The target is an HTH marR-type domain-containing protein from Halorientalis.

Target sequence: MSDAITAFERRLLSELATEERPPAALAVALDTDLGTILETTAALQARGLLERQGFDTCRLTDRGREHLAERPA

Starting minibinder sequence: SKEEIIEFFKNAGEENPKEFLLKVVKFLKKESGIPEKEVKRAEKLLRRIAKGEAEKIAKYIKEQEKQLESAEEVFDELLSVLEEAEKVKKAKKQ

This is the structural model for those sequences.
């Protein structure tokens, strides 16, 4: 069992670092389809790293911000 | 009924994802008073999505069905996801 996030998941969390974004905007920003975003955000939400409010927005939780910051530059 | 919805989703795992979603739309129309205009919109959008995305949307709807209380709620969720997918498709064509 692993607490690690994938590179794609980290890219998604990084898109939310400065502001919350709707799932559709995440799909455009990450050059993928909505289905992939919904699958990915569901996994991240289940781990407590982000919250998704339908199709209106996604935002980082405090745990999501901490997870993102743990990767050294 | 709720029991019929559960049985429908239980039995629908081996079909082409787009065909599965089209059957879902027709089944939900039968189970609720969804306006014909919305049904036709959902069917139109379903024909426009790629097979790979349809598979992921089908997985999403199966998961959401467990949490939703009625055929109308499941249909509204399906239509919403299809509209959002269309927005992404159009935005990427710029």
């Amino acid at each position: 069992m692993s607490d690690a996030i994938t590179a794609f998941e980290r890219r998604l969390l990084s898109e939310l670092a400065t502001e919350e974004r709707p799932p559709a905007a995440l799909a455009v920003a990450l050059d993928t389809d909505l289905g992939t975003i919904l699958e990915t955000t569901a996994a991240l939400q289940a781990r407590g790293l982000l919250e998704r409010q339908g199709f209106d927005t996604c935002r980082l939780t405090d745990r999501g911000r901490e997870h993102l910051a743990e990767r050294p530059a | 009924s709720k029991e019929e919805i559960i049985e429908f989703f239980k039995n629908a795992g081996e079909e082409n994802p787009k065909e599965f979603l089209l059957k879902v739309v027709k089944f939900l129309k039968k189970e609720s008073g969804i306006p014909e205009k919305e049904v036709k919109r959902a069917e139109k959008l379903l024909r426009r999505i790629a097979k790979g995305e349809a598979e992921k949307i089908a997985k999403y709807i199966k998961e959401q069905e467990k949490q939703l209380e009625s055929a109308e709620e499941v249909f509204d969720e399906l239509l919403s996801v299809l509209e959002e997918a269309e927005k992404v498709k159009k935005a990427k064509k710029q």

All structures and outcomes described here are computed predictions, and none has been tested by experiment.

## Design 1: E84L

The binder's E84, in helix 5, rests against the target's F55. Would E84L be expected to disrupt binding?

Result: No, predicted binding looks undisturbed, and the starting design is kept. The leucine touches the target's A24 and L34 as well as F55, but this wider nonpolar contact brings no clear advantage.

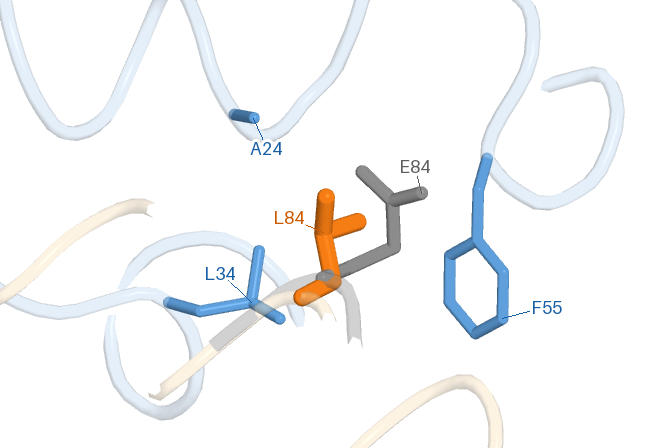
E84L, with the old side chain in gray, the new one in orange and the target's A24, L34 and F55 in blue. These views use one predicted model apiece and draw its polar contacts as dashes; a bond that most other predictions lack is treated as absent in the text.

## Design 2: E65V/L68A/V81T/E84S

The binder's V81 and E84 lie against the target's F55, while E65 in binder helix 4 and L68 in a binder loop make no lasting target contact. Is the predicted effect of E65V/L68A/V81T/E84S on affinity enhancing, neutral or detrimental?

Result: Strongly detrimental in the prediction. The binder can no longer be placed reliably on the target, and no single edit can be blamed.

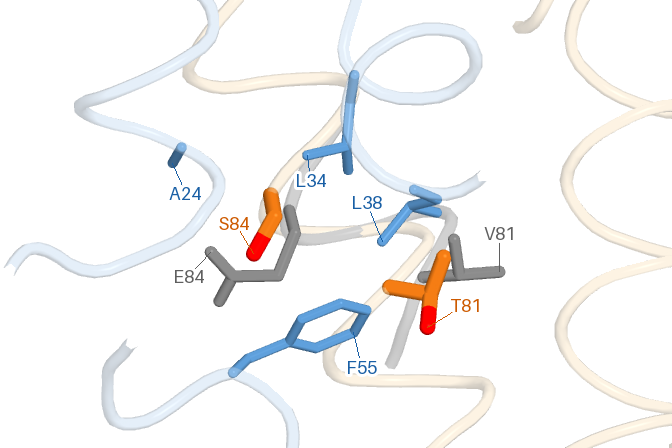
V81T/E84S near the target's A24, L34, L38 and F55.

## Design 3: E77T

E77, in binder helix 5, only grazes the target's F55. With E77T, is modelled binding tightened or loosened?

Result: Loosened, by the look of the model. Threonine makes no lasting contact with the target, perhaps because it is too short to reach F55.

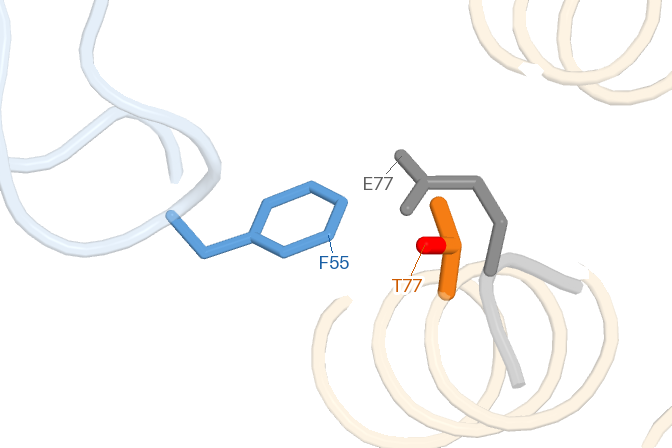
E77T beside the target's F55.

## Design 4: E84Y

The binder still has E84 against the target's F55. Would E84Y be predicted to disrupt binding?

Result: Yes, predicted binding is severely disrupted. No dependable bound arrangement emerges. Since leucine is tolerated here, the aromatic ring may be too bulky for the space.

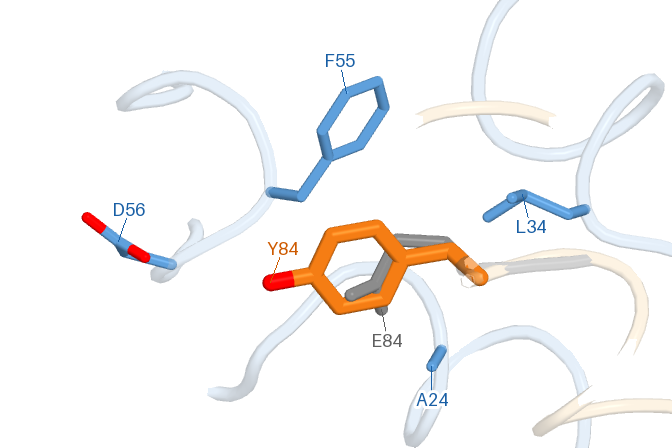
E84Y with the target's A24, L34, F55 and D56.

## Design 5: K56I/Y60L/E84A/V88L

In binder helix 4, K56 touches the target's G35 and hydrogen-bonds to its T36, while Y60 meets the target's L38 and F55. In helix 5, E84 touches the target's F55 and V88 its A24 and A27. Is K56I/Y60L/E84A/V88L enhancing, neutral or detrimental for computed affinity?

Result: Detrimental, with a large computed loss and no trustworthy placement of the binder. Both contact helices change at once, so the cause cannot be isolated.

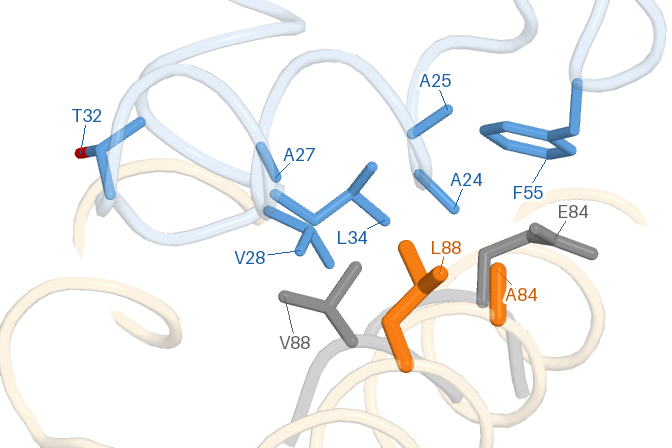
E84A/V88L overlaid on the earlier pose, with the target's A24, A25, A27, V28, T32, L34 and F55.

## Design 6: E84K

Lysine reverses the charge of the binder's E84, which touches the target's F55. With E84K, is predicted binding tightened or loosened?

Result: Greatly loosened, the prediction suggests. The binder's position becomes uncertain. A long, positive side chain may be a poor match for this largely nonpolar patch.

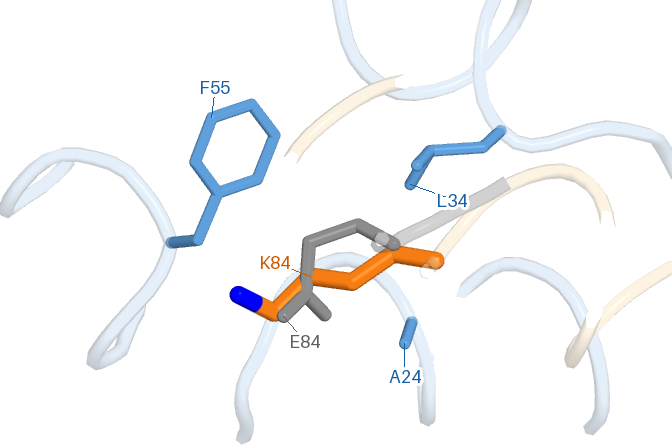
E84K near the target's A24, L34 and F55.

## Design 7: K92R

K92, near the end of binder helix 5, forms a salt bridge with the target's D31 and a hydrogen bond to the backbone of its T32. Would K92R be expected to disrupt binding?

Result: No, it enhances predicted binding, and this becomes the best design so far. Arginine keeps both interactions, adds a hydrogen bond to the target's D31 backbone and lies against its V28 and T32. The broad guanidinium group probably helps by engaging the acid and the backbone together.

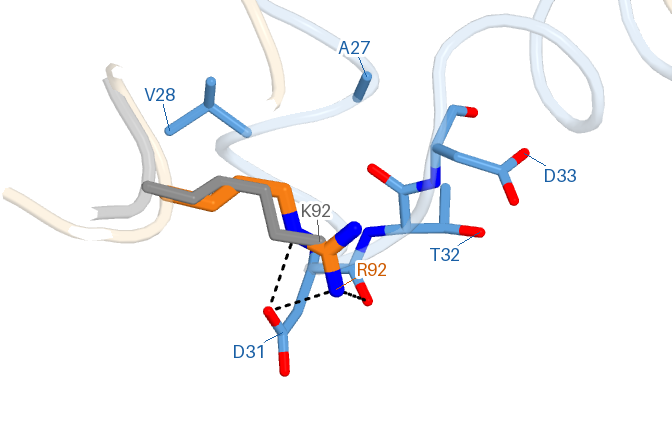
K92R with the target's A27, V28, D31, T32 and D33.

## Design 8: E77M/S80K/V81G/E84S

In binder helix 5, S80, V81 and E84 all rest on the target's F55, and E77 brushes it. On top of K92R, is the modelled effect of E77M/S80K/V81G/E84S enhancing, neutral or detrimental?

Result: Enhancing, as modelled, and all four edits join K92R in the best design so far. The binder's M77 covers the target's G54 and F55, and its K80 pairs with the target's D56, while its G81 and S84 make only light contact.

Binder helix 4 changes its contacts too. I57 now meets the target's F55, and Y60 reaches the target's R52 and G54 backbone, although hydrogen bonds to the target's L34 and T36 are lost. Smaller residues at 81 and 84 may let F55 settle between the helices, but the credit belongs to the group.

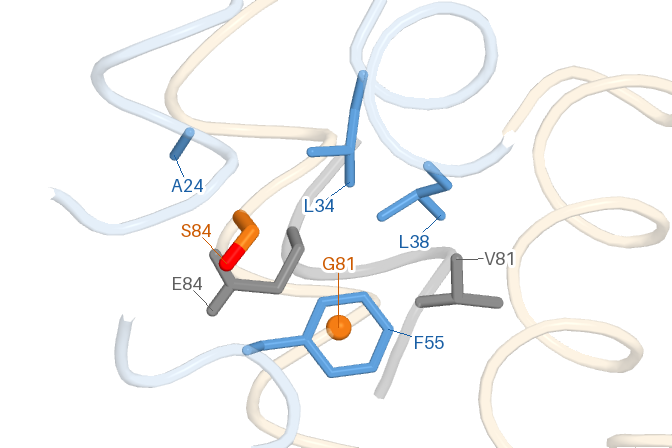
V81G/E84S beside the target's A24, L34, L38 and F55.

## Design 9: V88A

V88, in binder helix 5, sits against the target's A24 and A27. With V88A, is computed binding tightened or loosened?

Result: Much loosened, as computed. Alanine only skims the target's A24, A27 and V28, and the binder shifts, losing contacts through its I61, M77 and R92. Valine's extra bulk seems to brace the wider interface.

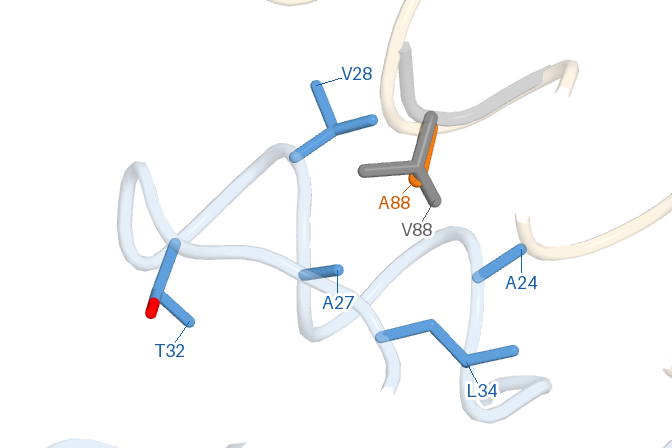
V88A with the target's A24, A27, V28, T32 and L34.

## Design 10: E53T

E53, in binder helix 4, hydrogen-bonds to the target's G35 backbone and lies near its like-charged D33. Would E53T be predicted to disrupt binding?

Result: Yes, predicted binding is badly disrupted. Threonine removes the like charge, keeps the hydrogen bond and touches the target's L34 and G35. Yet the binder's Y60, I61 and E63 lose contact with the target's L38, F55 and R52, respectively, which may outweigh any local gain.

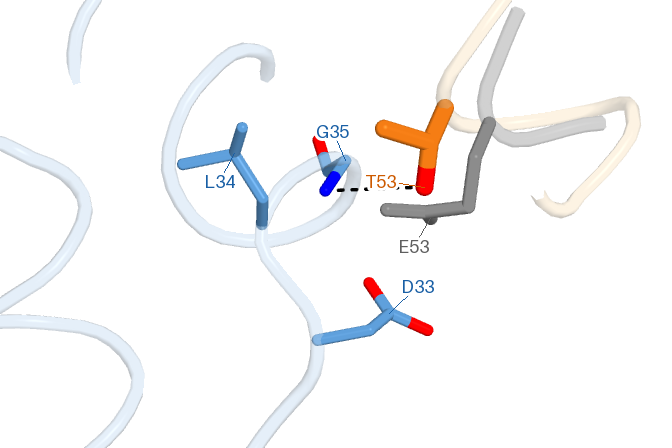
E53T near the target's D33, L34 and G35.

## Design 11: K56R/Q64Y/A85S/R92Q

On the binder, K56 pairs with the target's E39, Q64 hydrogen-bonds to the target's G54 backbone, A85 grazes the target's L34, and R92 engages the target's loop from D31 to D33. Is K56R/Q64Y/A85S/R92Q enhancing, neutral or detrimental for predicted affinity?

Result: Highly detrimental, in prediction. The binder's R56 adds a salt bridge to the target's D33, and its Y64 and S85 keep the old contacts. However, its Q92 retains only the hydrogen bond to the target's T32, and its I57 and I61 come off the target's F55. These losses may explain the drop, though no one edit can be singled out.

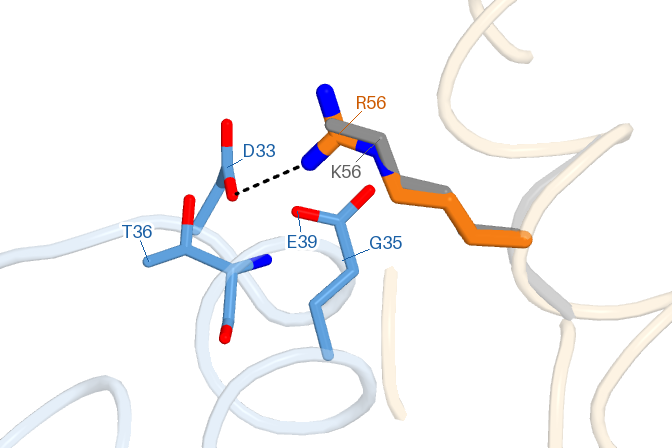
K56R with the target's D33, G35, T36 and E39.

## Design 12: I61V/E63R/V88T/A91Q

In binder helix 4, I61 touches the target's F55 and E63 pairs with its R52. In helix 5, V88 meets the target's A24 and A27, and A91 its V28. With I61V/E63R/V88T/A91Q, is modelled binding tightened or loosened?

Result: Sharply loosened in the model, which finds no convincing complex. Placing a positive charge near the target's R52 and trimming or polarizing nonpolar contacts could each contribute.

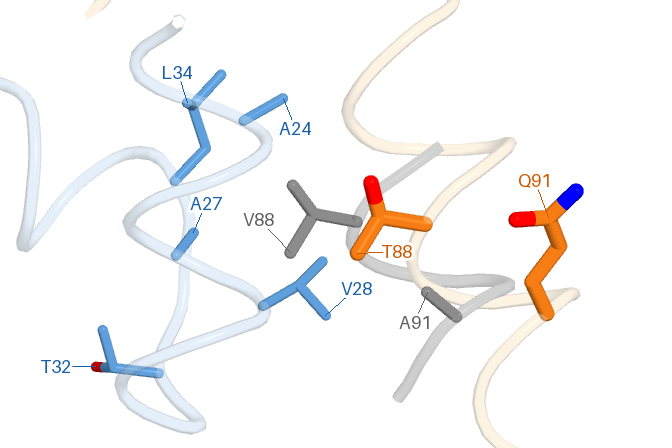
V88T/A91Q overlaid on the earlier pose, with the target's A24, A27, V28, T32 and L34.

## Design 13: K56Q

The binder's K56 lies along the target's G35 and E39, forming a salt bridge with the latter. Would K56Q be expected to disrupt binding?

Result: Yes, predicted binding is weakened. Glutamine touches the target's G35, L38 and E39 but cannot form the salt bridge, and the binder's E53 loses its hydrogen bond. The positive charge probably matters here.

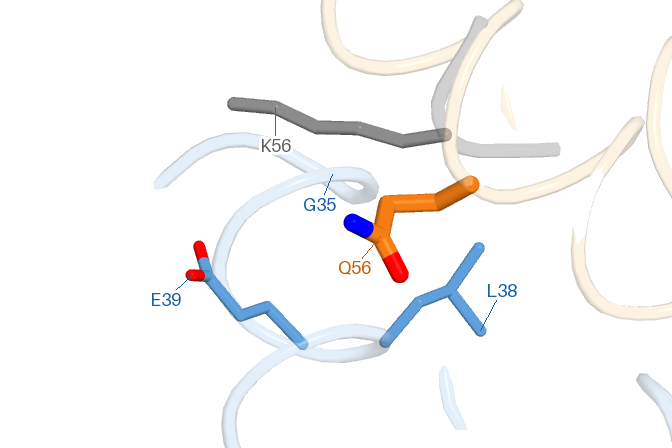
K56Q beside the target's G35, L38 and E39.

## Design 14: E53L

The binder's E53 hydrogen-bonds to the target's G35 backbone, close to the target's D33. Is the computed effect of E53L on affinity enhancing, neutral or detrimental?

Result: Very detrimental, as computed, leaving the binder's placement in doubt. Leucine's side chain cannot hydrogen-bond, which may cost more than removing the like charge gains.

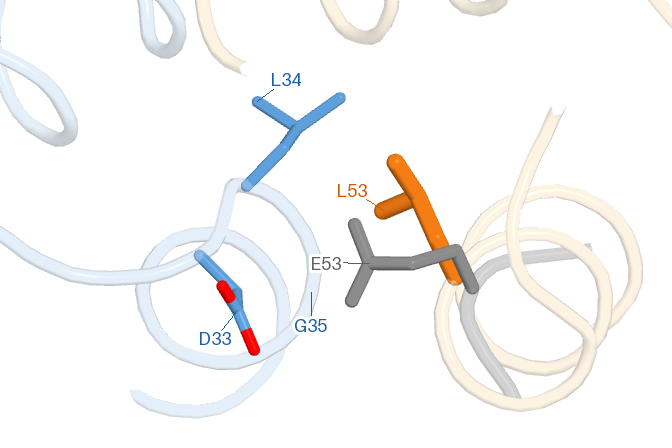
E53L overlaid on the earlier pose, with the target's D33, L34 and G35.

## Design 15: I57P

I57, within binder helix 4, presses on the target's F55. With I57P, is predicted binding tightened or loosened?

Result: Far looser, by the look of the prediction, with no reliable bound structure. Proline lacks the backbone hydrogen that a helix needs, so it probably distorts helix 4 as well as removing isoleucine's contact.

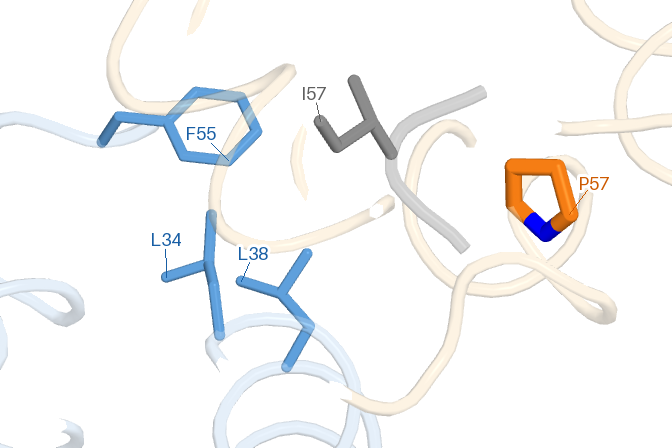
I57P overlaid on the earlier pose, with the target's L34, L38 and F55.

## Design 16: K80N

K80, in binder helix 5, forms a salt bridge with the target's D56. Would K80N be predicted to disrupt binding?

Result: No, modelled binding looks undisturbed, and K80 stays. Asparagine hydrogen-bonds to the target's D56 and touches its F55, which apparently makes up for the salt bridge.

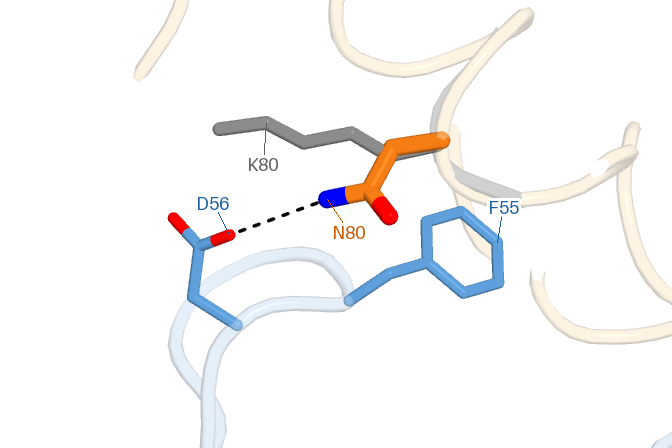
K80N near the target's F55 and D56.

## Design 17: E53F

Phenylalanine replaces the binder's E53, the hydrogen-bond partner of the target's G35 backbone. Is E53F enhancing, neutral or detrimental for modelled affinity?

Result: Detrimental by a wide margin in the model, and the binder has no well-defined position. Like leucine, phenylalanine cannot supply the hydrogen bond. Threonine keeps that bond and still fares poorly, so glutamate's length or charge may also matter.

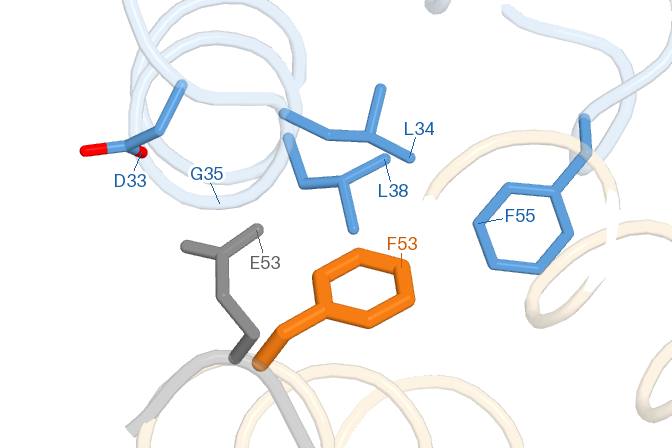
E53F with the target's D33, L34, G35, L38 and F55.

## Design 18: R92H

The binder's R92 forms salt bridges with the target's D31 and D33 and hydrogen bonds to the target's backbone at D31 and T32. With R92H, is computed binding tightened or loosened?

Result: Seemingly neither, as computed, and R92 is retained. Histidine loses the salt bridges but still lies against the target's D31 and T32 and bonds to the T32 backbone. Close fit to this loop may count for more than charge.

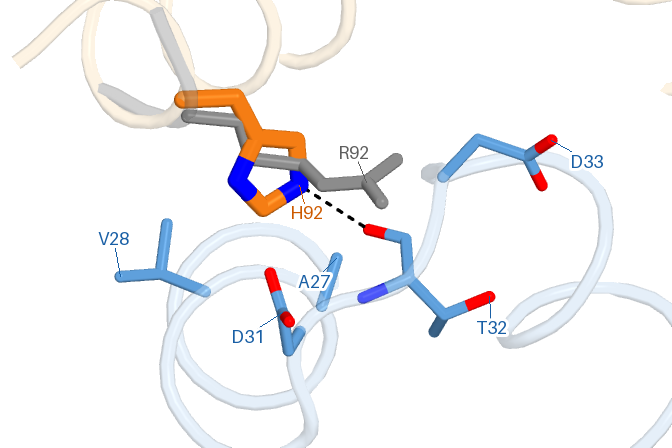
R92H with the target's A27, V28, D31, T32 and D33.

## Design 19: I61R

I61, in binder helix 4, rests against the target's F55. Would I61R be expected to disrupt binding?

Result: Yes, predicted binding is heavily disrupted, and no credible docked arrangement remains. A long, charged side chain probably fits poorly into the nonpolar cluster around the target's F55.

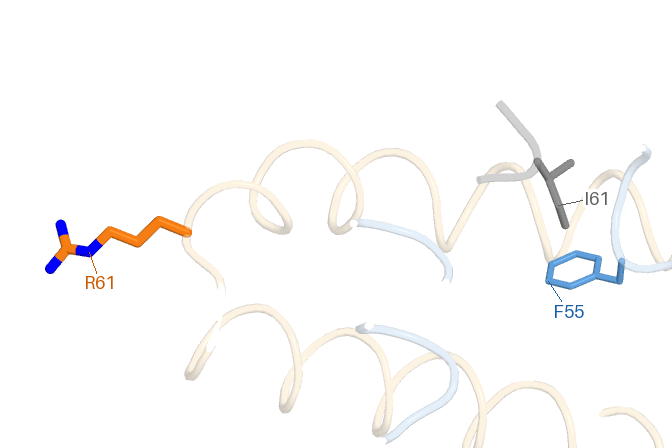
I61R overlaid on the earlier pose, with the target's F55.

## Which design comes out best?

Design 8, carrying E77M/S80K/V81G/E84S/K92R, is predicted to bind far better than the starting design, and its interface is modelled with confidence.

Its sequence: SKEEIIEFFKNAGEENPKEFLLKVVKFLKKESGIPEKEVKRAEKLLRRIAKGEAEKIAKYIKEQEKQLESAEEVFDMLLKGLESAEKVKKARKQ

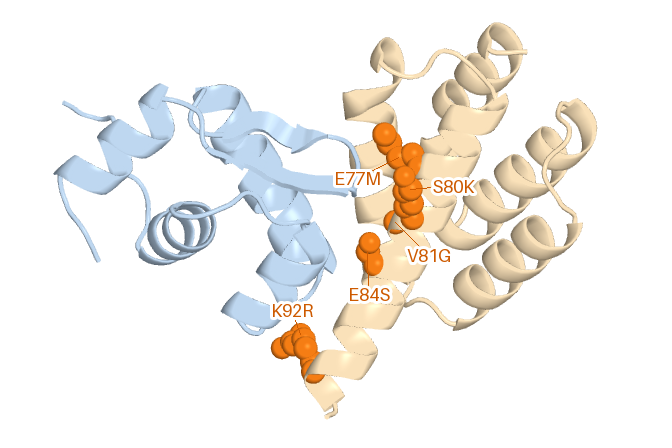
The whole final complex, with the target in pale blue, the binder in pale orange and side chains that differ from the start as orange spheres.

## What does this target want from a binder?

The predictions favor a nonpolar cradle for the target's F55, built from the binder's I57, Y60, I61 and M77. Small residues at binder positions 81 and 84 accompany it, though they and M77 succeed only as part of a group. They also favor valine at binder position 88, against the target's A24 and A27.

Around this core, the favored binder has glutamate at 53 for the target's G35 backbone, lysine at 56 for the target's E39, and arginine or histidine at 92 for the target's D31 and T32. Lysine or asparagine at 80 suits the target's D56. The binder's E63 and Q64 engage the target's R52 and G54, but neither is tested alone.

In the binder, the predictions argue against proline at 57, arginine at 61, alanine at 88, glutamine at 56, and threonine, leucine or phenylalanine at 53. In the starting design, they also disfavor threonine at 77 and tyrosine or lysine at 84.